Refining a minibinder against SoxS

The binder covers a largely helical surface of SoxS, a transcriptional regulator from Enterobacterales. On this surface, an exposed tryptophan and tyrosine sit among lysine and arginine side chains, with a few aspartates nearby.

Target sequence: MSMPKDFMESLLEWVDGNMQRPLRIDEVARQSGYSKWYLQRMFSDWAGKSLGAYIRERKLQLAAEDLKNTEDKILDISIRYGFDSQQSFTRTFGKRFNTSPGAYRRDHDTTLN

Starting binder, 71 residues: SREERLQRIVERMFRKGAAEVLRLEDEDEVDAVVLRLVREAERENPGISDPALDFLADRLEALFRKLYASR

This is the structural model for those sequences.
């Protein structure tokens, strides 16, 4: 059964607008008024990927921007996006970007004014 | 009864997923296991309602998180 396109688009906009803090699927579901399981089934059918994978990818993209654009501690970035530990963040980041967060920052540092 | 049928589905899906849950590296991965098994249950039981699938998922989540914690 297809889901209303406007609802899924609104959900994505809400998720994107709330990414700068720990964001759990339970919280997303509460905002939508659906159970988290129904929401995840609907999203997977609509988007072709799981909601958890979408959220994780968006968080990693934002963390990469923070590494390039700020001097924030890697630990603080990991907490900002809701990773359970810096080790979990580093592992997940490494799988996505093929490098550690520290190395990523160094490689993308736009040194000098 | 419908409740008894749902209980049997819960038990079947739990048995299918238990070994995988014991091997997970992160408790957050439990939700992915539950979602996959709920989709299997839907395929095996055409016409099962969305509320019934949600009941199944909630029960499996509770059982799998308990199993994970028992490691």

All structures and outcomes here are computed predictions, untested by experiment.

At the start, the binder's second and third helices surround target Trp37, while binder carboxylates pair with target Lys36 and Arg41. Each round makes one or more substitutions in the best design so far and is judged against that design.

1. When p.Glu61Pro is modeled, the complex is greatly destabilized. Binder Glu61, in helix 3, forms a salt bridge with target Lys36 and rests against target Trp37. The variant cannot be placed reliably on the target. Proline removes the charge and lacks the backbone hydrogen that a helix needs, so it may disturb the fold as well.

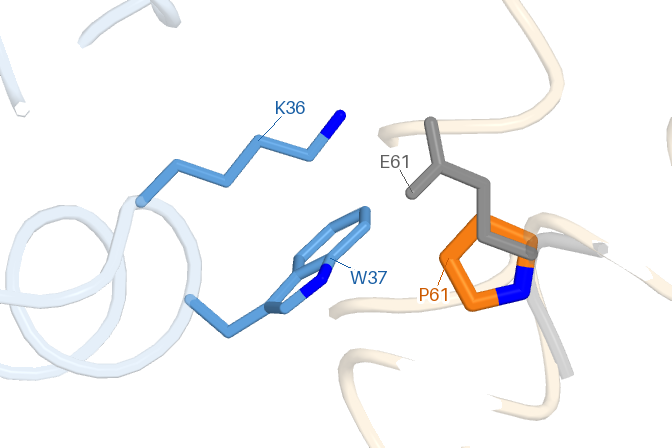
The p.Glu61Pro variant is laid onto the earlier design's pose, with the old side chain gray, the new one orange, and target Lys36 and Trp37 blue. Dashes in these pictures mark polar contacts in a single prediction; the text follows the consensus of the predictions, so the two can differ.

2. In the predictions, p.Ala57Gly appears to boost binding. Binder Ala57, in helix 3, presses its methyl group against target Trp37, whereas glycine only grazes the ring. Glycine usually costs helix stability, but here the extra room may let the tryptophan settle better. Binder Glu61 and Arg65 also come near like charges, which does not explain a gain. Gly57 is carried forward.

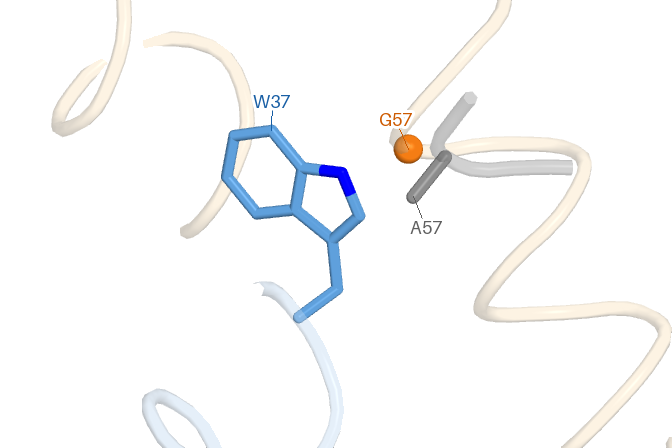
The p.Ala57Gly substitution is shown beside target Trp37.

3. The predicted outcome of p.Glu61Phe is a large loss of binding. Phenylalanine still lies against target Trp37 but cannot form the salt bridge to target Lys36. Like-charge pairings at binder positions 61 and 65 disappear without saving the design, which suggests that the bridge is worth more than that relief. Glu61 stays.

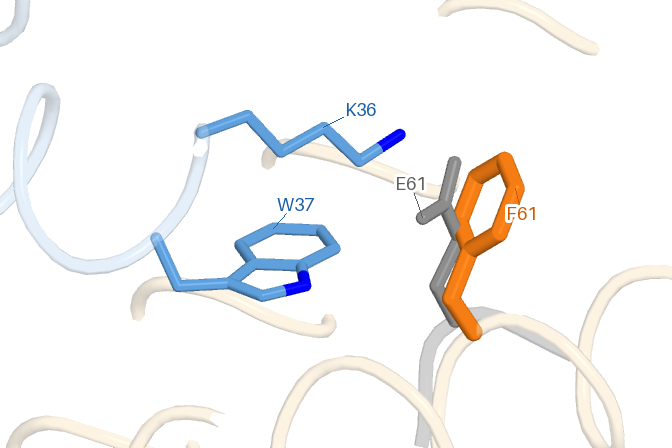
The p.Glu61Phe substitution is shown with target Lys36 and Trp37.

4. Modeling p.Ala32Asp stabilizes the complex. Binder Ala32, in helix 2, has no lasting contact with the target. Aspartate adds a hydrogen bond to target Ser50 and a salt bridge to target Arg56. Giving an idle position these polar partners apparently outweighs the loss of a bridge between binder Asp26 and target Arg91. Asp32 is kept.

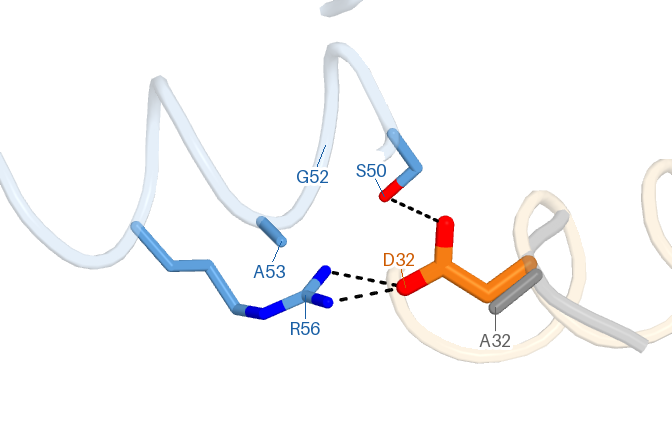
The p.Ala32Asp substitution is shown with target Ser50, Gly52, Ala53 and Arg56.

5. According to the computation, p.Asp32Gly/p.Asp54Met appears to compromise binding severely. Binder Asp32 holds target Ser50 and Arg56, while Asp54, in helix 3, hydrogen-bonds to target Ser35 and the Tyr38 backbone and pairs with Arg41. With both carboxylates gone, no dependable arrangement of the complex emerges. The damage cannot be assigned to either substitution, and both are discarded.

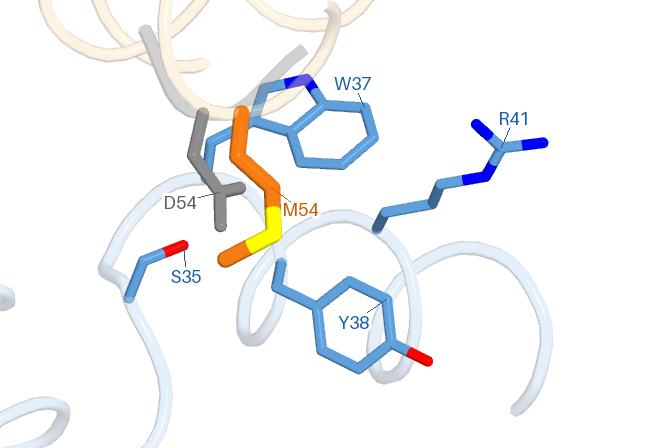
The p.Asp54Met substitution is shown with target Ser35, Trp37, Tyr38 and Arg41.

6. The expected outcome of p.Asp26Ser/p.Arg39Ala is a large drop in binding. Binder Asp26, in the loop before helix 2, touches target Asp84 and hydrogen-bonds to Ser88; serine merely brushes Asp84. In helix 2, alanine gives up binder Arg39's salt bridge to target Asp45, along with its packing and backbone hydrogen bond at target Arg41. Either loss could be responsible, and neither substitution is kept.

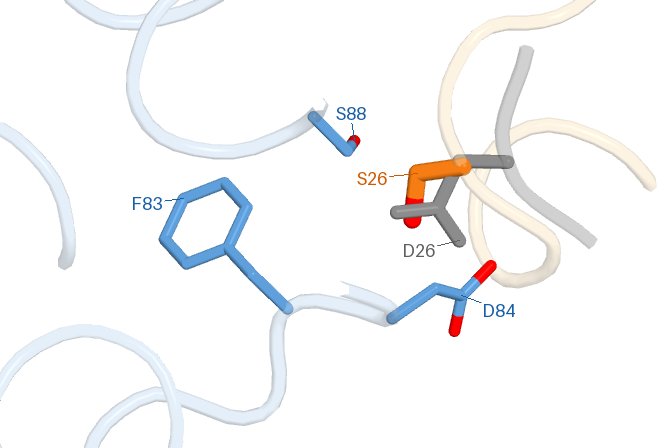
The p.Asp26Ser substitution is shown with target Phe83, Asp84 and Ser88.

7. When p.Asp26Glu/p.Phe55Glu is modeled, the complex is stabilized. One methylene longer than aspartate, binder Glu26 keeps the hydrogen bond to target Ser88 and adds packing against Phe83 and a hydrogen bond to the Asp84 backbone, although Asp84's negative charge remains close. Binder position 55, in helix 3, makes no persistent contact before or after. Longer reach is a plausible explanation, but Glu55 could also contribute through overall charge. Both are carried forward.

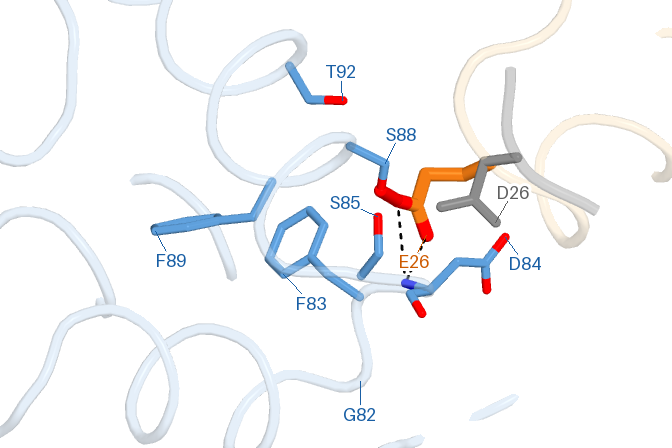
The p.Asp26Glu substitution is shown with target Phe83, Asp84, Ser88 and their neighbors.

8. In the model, p.Asp32Tyr appears to weaken binding sharply. Tyrosine lies against target Gly52 and Arg56 and hydrogen-bonds to both, and binder Glu29 picks up a salt bridge to Arg56. However, position 32 loses its own salt bridge and its bond to target Ser50. A compact carboxylate seems to suit this site better than a well-connected ring, so Asp32 stays.

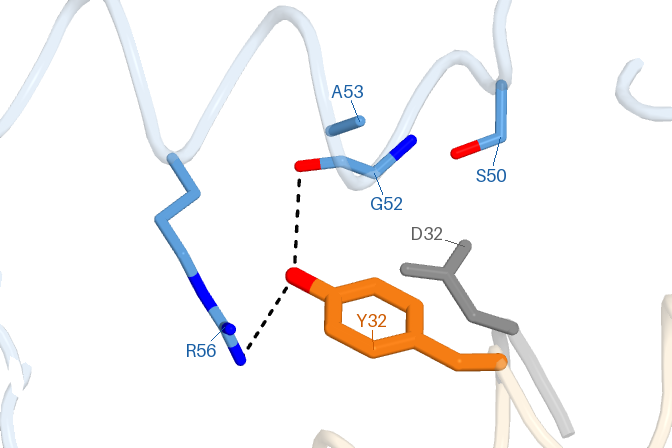
The p.Asp32Tyr substitution is shown with target Ser50, Gly52, Ala53 and Arg56.

9. The computed outcome of p.Glu25Gln/p.Leu53Glu is a large loss of binding. In the binder's loop, Gln25 still touches target Arg91 and gains a backbone hydrogen bond to target Ser88, but the salt bridge to Arg91 is gone. In helix 3, Glu53 replaces leucine's packing against target Arg41 with a salt bridge. Meanwhile binder Asp54 loses its bridge to that arginine, and both Asp50 and Asp54 lose interactions with target Tyr38. The new carboxylate may be competing with an established network. The pair is dropped.

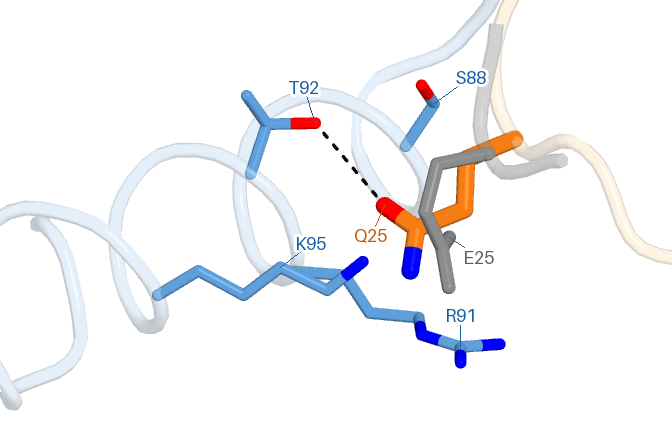
The p.Glu25Gln substitution is shown with target Ser88, Arg91, Thr92 and Lys95.

10. Modeling p.Val34Ile destabilizes the complex. At this helix 2 position, both side chains sit against target Trp37, and binder Arg65 even gains a salt bridge to target Asp26. The contacts do not explain the result, though the extra carbon may crowd the ring. Val34 stays.

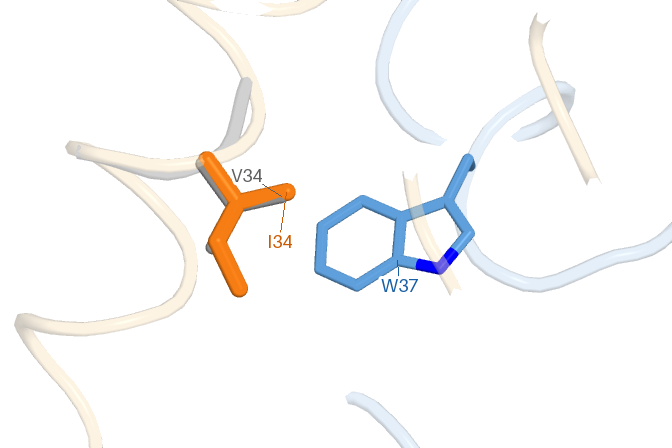
The p.Val34Ile substitution is shown beside target Trp37.

11. By prediction, p.Arg65Trp appears to compromise binding. Binder Arg65, in helix 3, lies near the like charges of target Arg24 and Lys36. Tryptophan removes that repulsion but finds no stable partner. Farther away, binder Glu26 loses its packing and backbone hydrogen bond at target Phe83 and Asp84, while the loop forms new bridges to target Arg91 and Lys95. That may be a poor exchange, and Arg65 is retained.

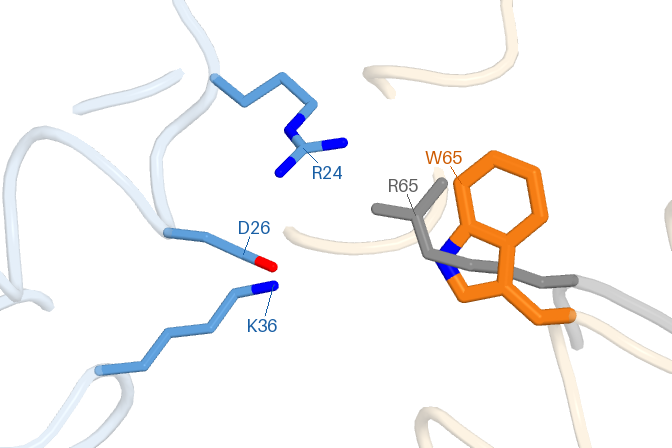
The p.Arg65Trp substitution is shown with target Arg24, Asp26 and Lys36.

12. The predicted outcome of p.Glu26Arg is a steep fall in binding. A positive charge might seem a natural partner for target Asp84, yet arginine only skims target Arg56, Ser88 and Thr92. Glutamate's packing and hydrogen bonds vanish, as does the backbone hydrogen bond from binder Glu27 to Asp84. Fit probably matters more here than simple charge matching, and Glu26 stays.

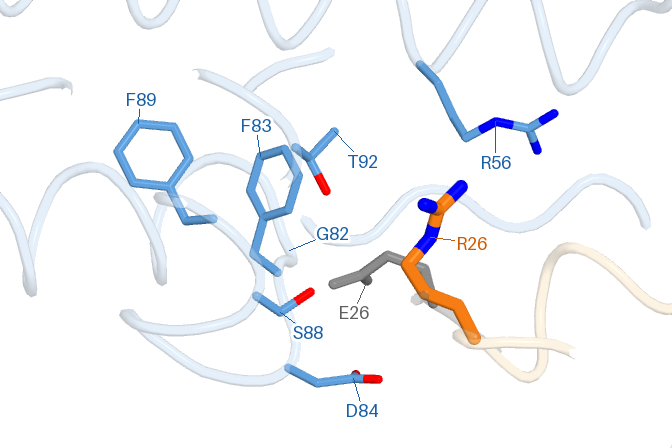
The p.Glu26Arg substitution is shown with target residues including Arg56, Phe83, Asp84, Ser88 and Thr92.

13. When p.Asp32Gln/p.Asp54Ile is modeled, the complex is strongly destabilized. Binder Gln32 rests against target Gly52, and Ile54 against target Ser35 and Tyr38, but neither keeps its aspartate's hydrogen bonds or salt bridge. Binder Glu29 and Glu42 pair with target Arg56 and Arg41 instead, apparently without making up the difference. Both substitutions are discarded.

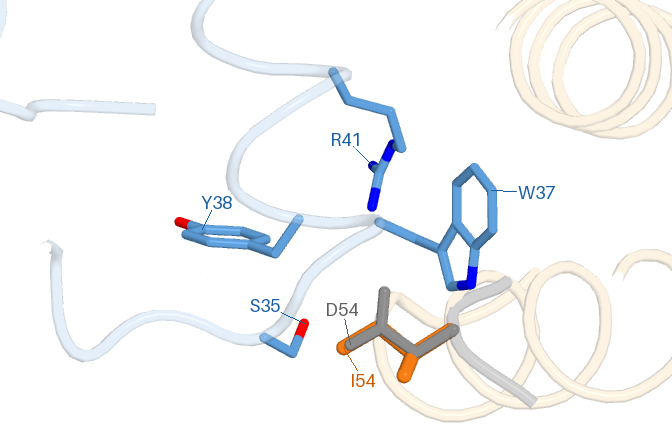
The p.Asp54Ile substitution is shown with target Ser35, Trp37, Tyr38 and Arg41.

14. In the predictions, p.Leu53Met/p.Gly57Phe appears to impair binding greatly. Binder position 53 shifts its packing from target Arg41 to Trp37, and Phe57 lodges against target Lys36, Trp37 and Gln40. Despite new contacts elsewhere, binder Asp31 loses both its bridge to Lys36 and its contact with Trp37. Crowding at position 57 would agree with round 2, although methionine's share is unknown. Neither is kept.

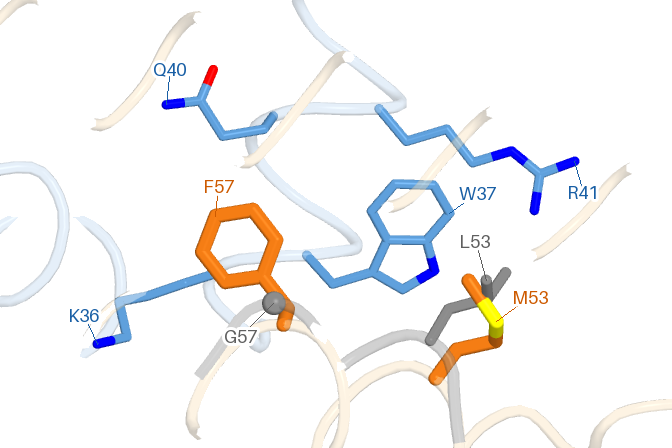
The p.Leu53Met/p.Gly57Phe substitutions are shown with target Lys36, Trp37, Gln40 and Arg41.

15. The modeled outcome of p.Glu25Arg/p.Glu27Lys is a loss of binding. Binder Arg25 still lies along target Arg91, but a salt bridge becomes a meeting of like charges. At the start of helix 2, Lys27 loses the backbone hydrogen bond to target Asp84, and binder Glu26 turns from target Phe83 and Asp84 toward Arg91. Together, the charge reversals seem to unsettle the loop, and they are dropped.

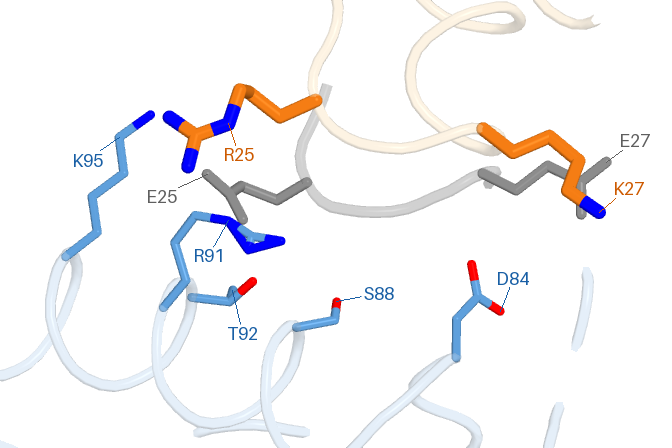
The p.Glu25Arg/p.Glu27Lys substitutions are shown with target Asp84, Ser88, Arg91, Thr92 and Lys95.

16. Modeling p.Asp54Leu/p.Asp58Thr greatly destabilizes the complex. Binder Leu54 touches target Trp37 and Tyr38 but forfeits aspartate's polar network. One helical turn along, Thr58 hardly reaches Trp37, to which Asp58 makes a hydrogen bond. Binder Leu53 also slips off target Arg41, which gains binder Glu42 as a partner. Nonpolar contact seems a poor replacement for these directed bonds, and both aspartates stay.

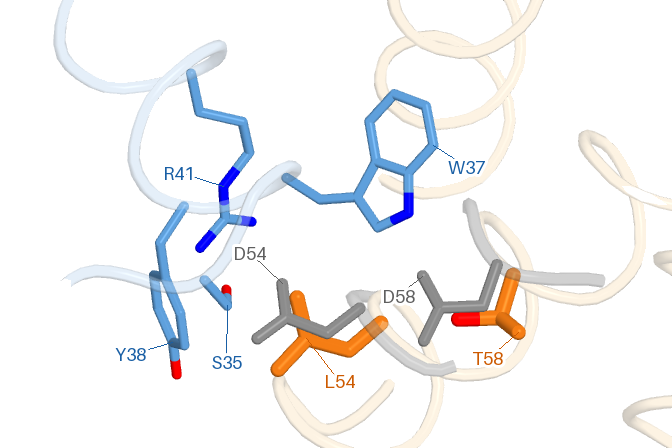
The p.Asp54Leu/p.Asp58Thr substitutions are shown with target Ser35, Trp37, Tyr38 and Arg41.

The best design overall comes from round 7 and carries p.Asp26Glu/p.Ala32Asp/p.Phe55Glu/p.Ala57Gly. It is predicted to bind far better than the starting design, and its interface is modeled with confidence.

Final binder: SREERLQRIVERMFRKGAAEVLRLEEEDEVDDVVLRLVREAERENPGISDPALDELGDRLEALFRKLYASR

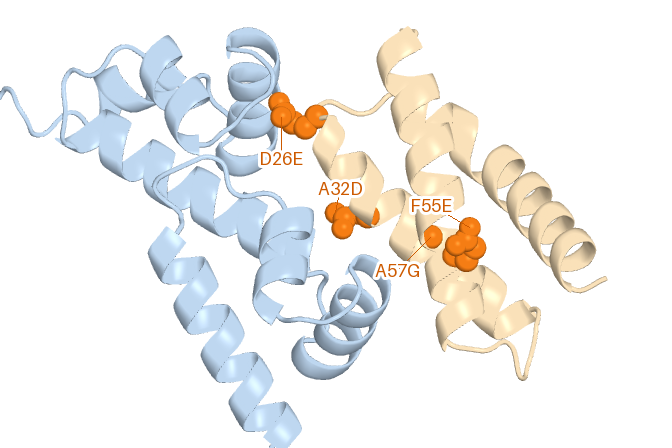
The whole final complex is shown with the target pale blue, the binder pale orange, and side chains that differ from the start as orange spheres.

Against this SoxS surface, the predictions favor well-placed carboxylates around a small, close-fitting nonpolar patch. They favor binder Asp32 facing target Ser50 and Arg56, and binder Glu61 facing target Lys36. In the binder's loop, they favor Glu26 reaching target Phe83, Ser88 and the Asp84 backbone. Around target Trp37, modest size is preferred, with glycine at binder position 57 and valine at 34.

Binder Asp54, which ties together target Ser35, Tyr38 and Arg41, also looks important, although it is only ever replaced alongside another residue. The same caution applies to keeping binder Glu25, Arg39, Leu53 and Asp58. The predictions disfavor proline at position 61, added bulk beside the target's tryptophan, positive charges at binder positions 25 to 27, and trading an established salt bridge for more packing.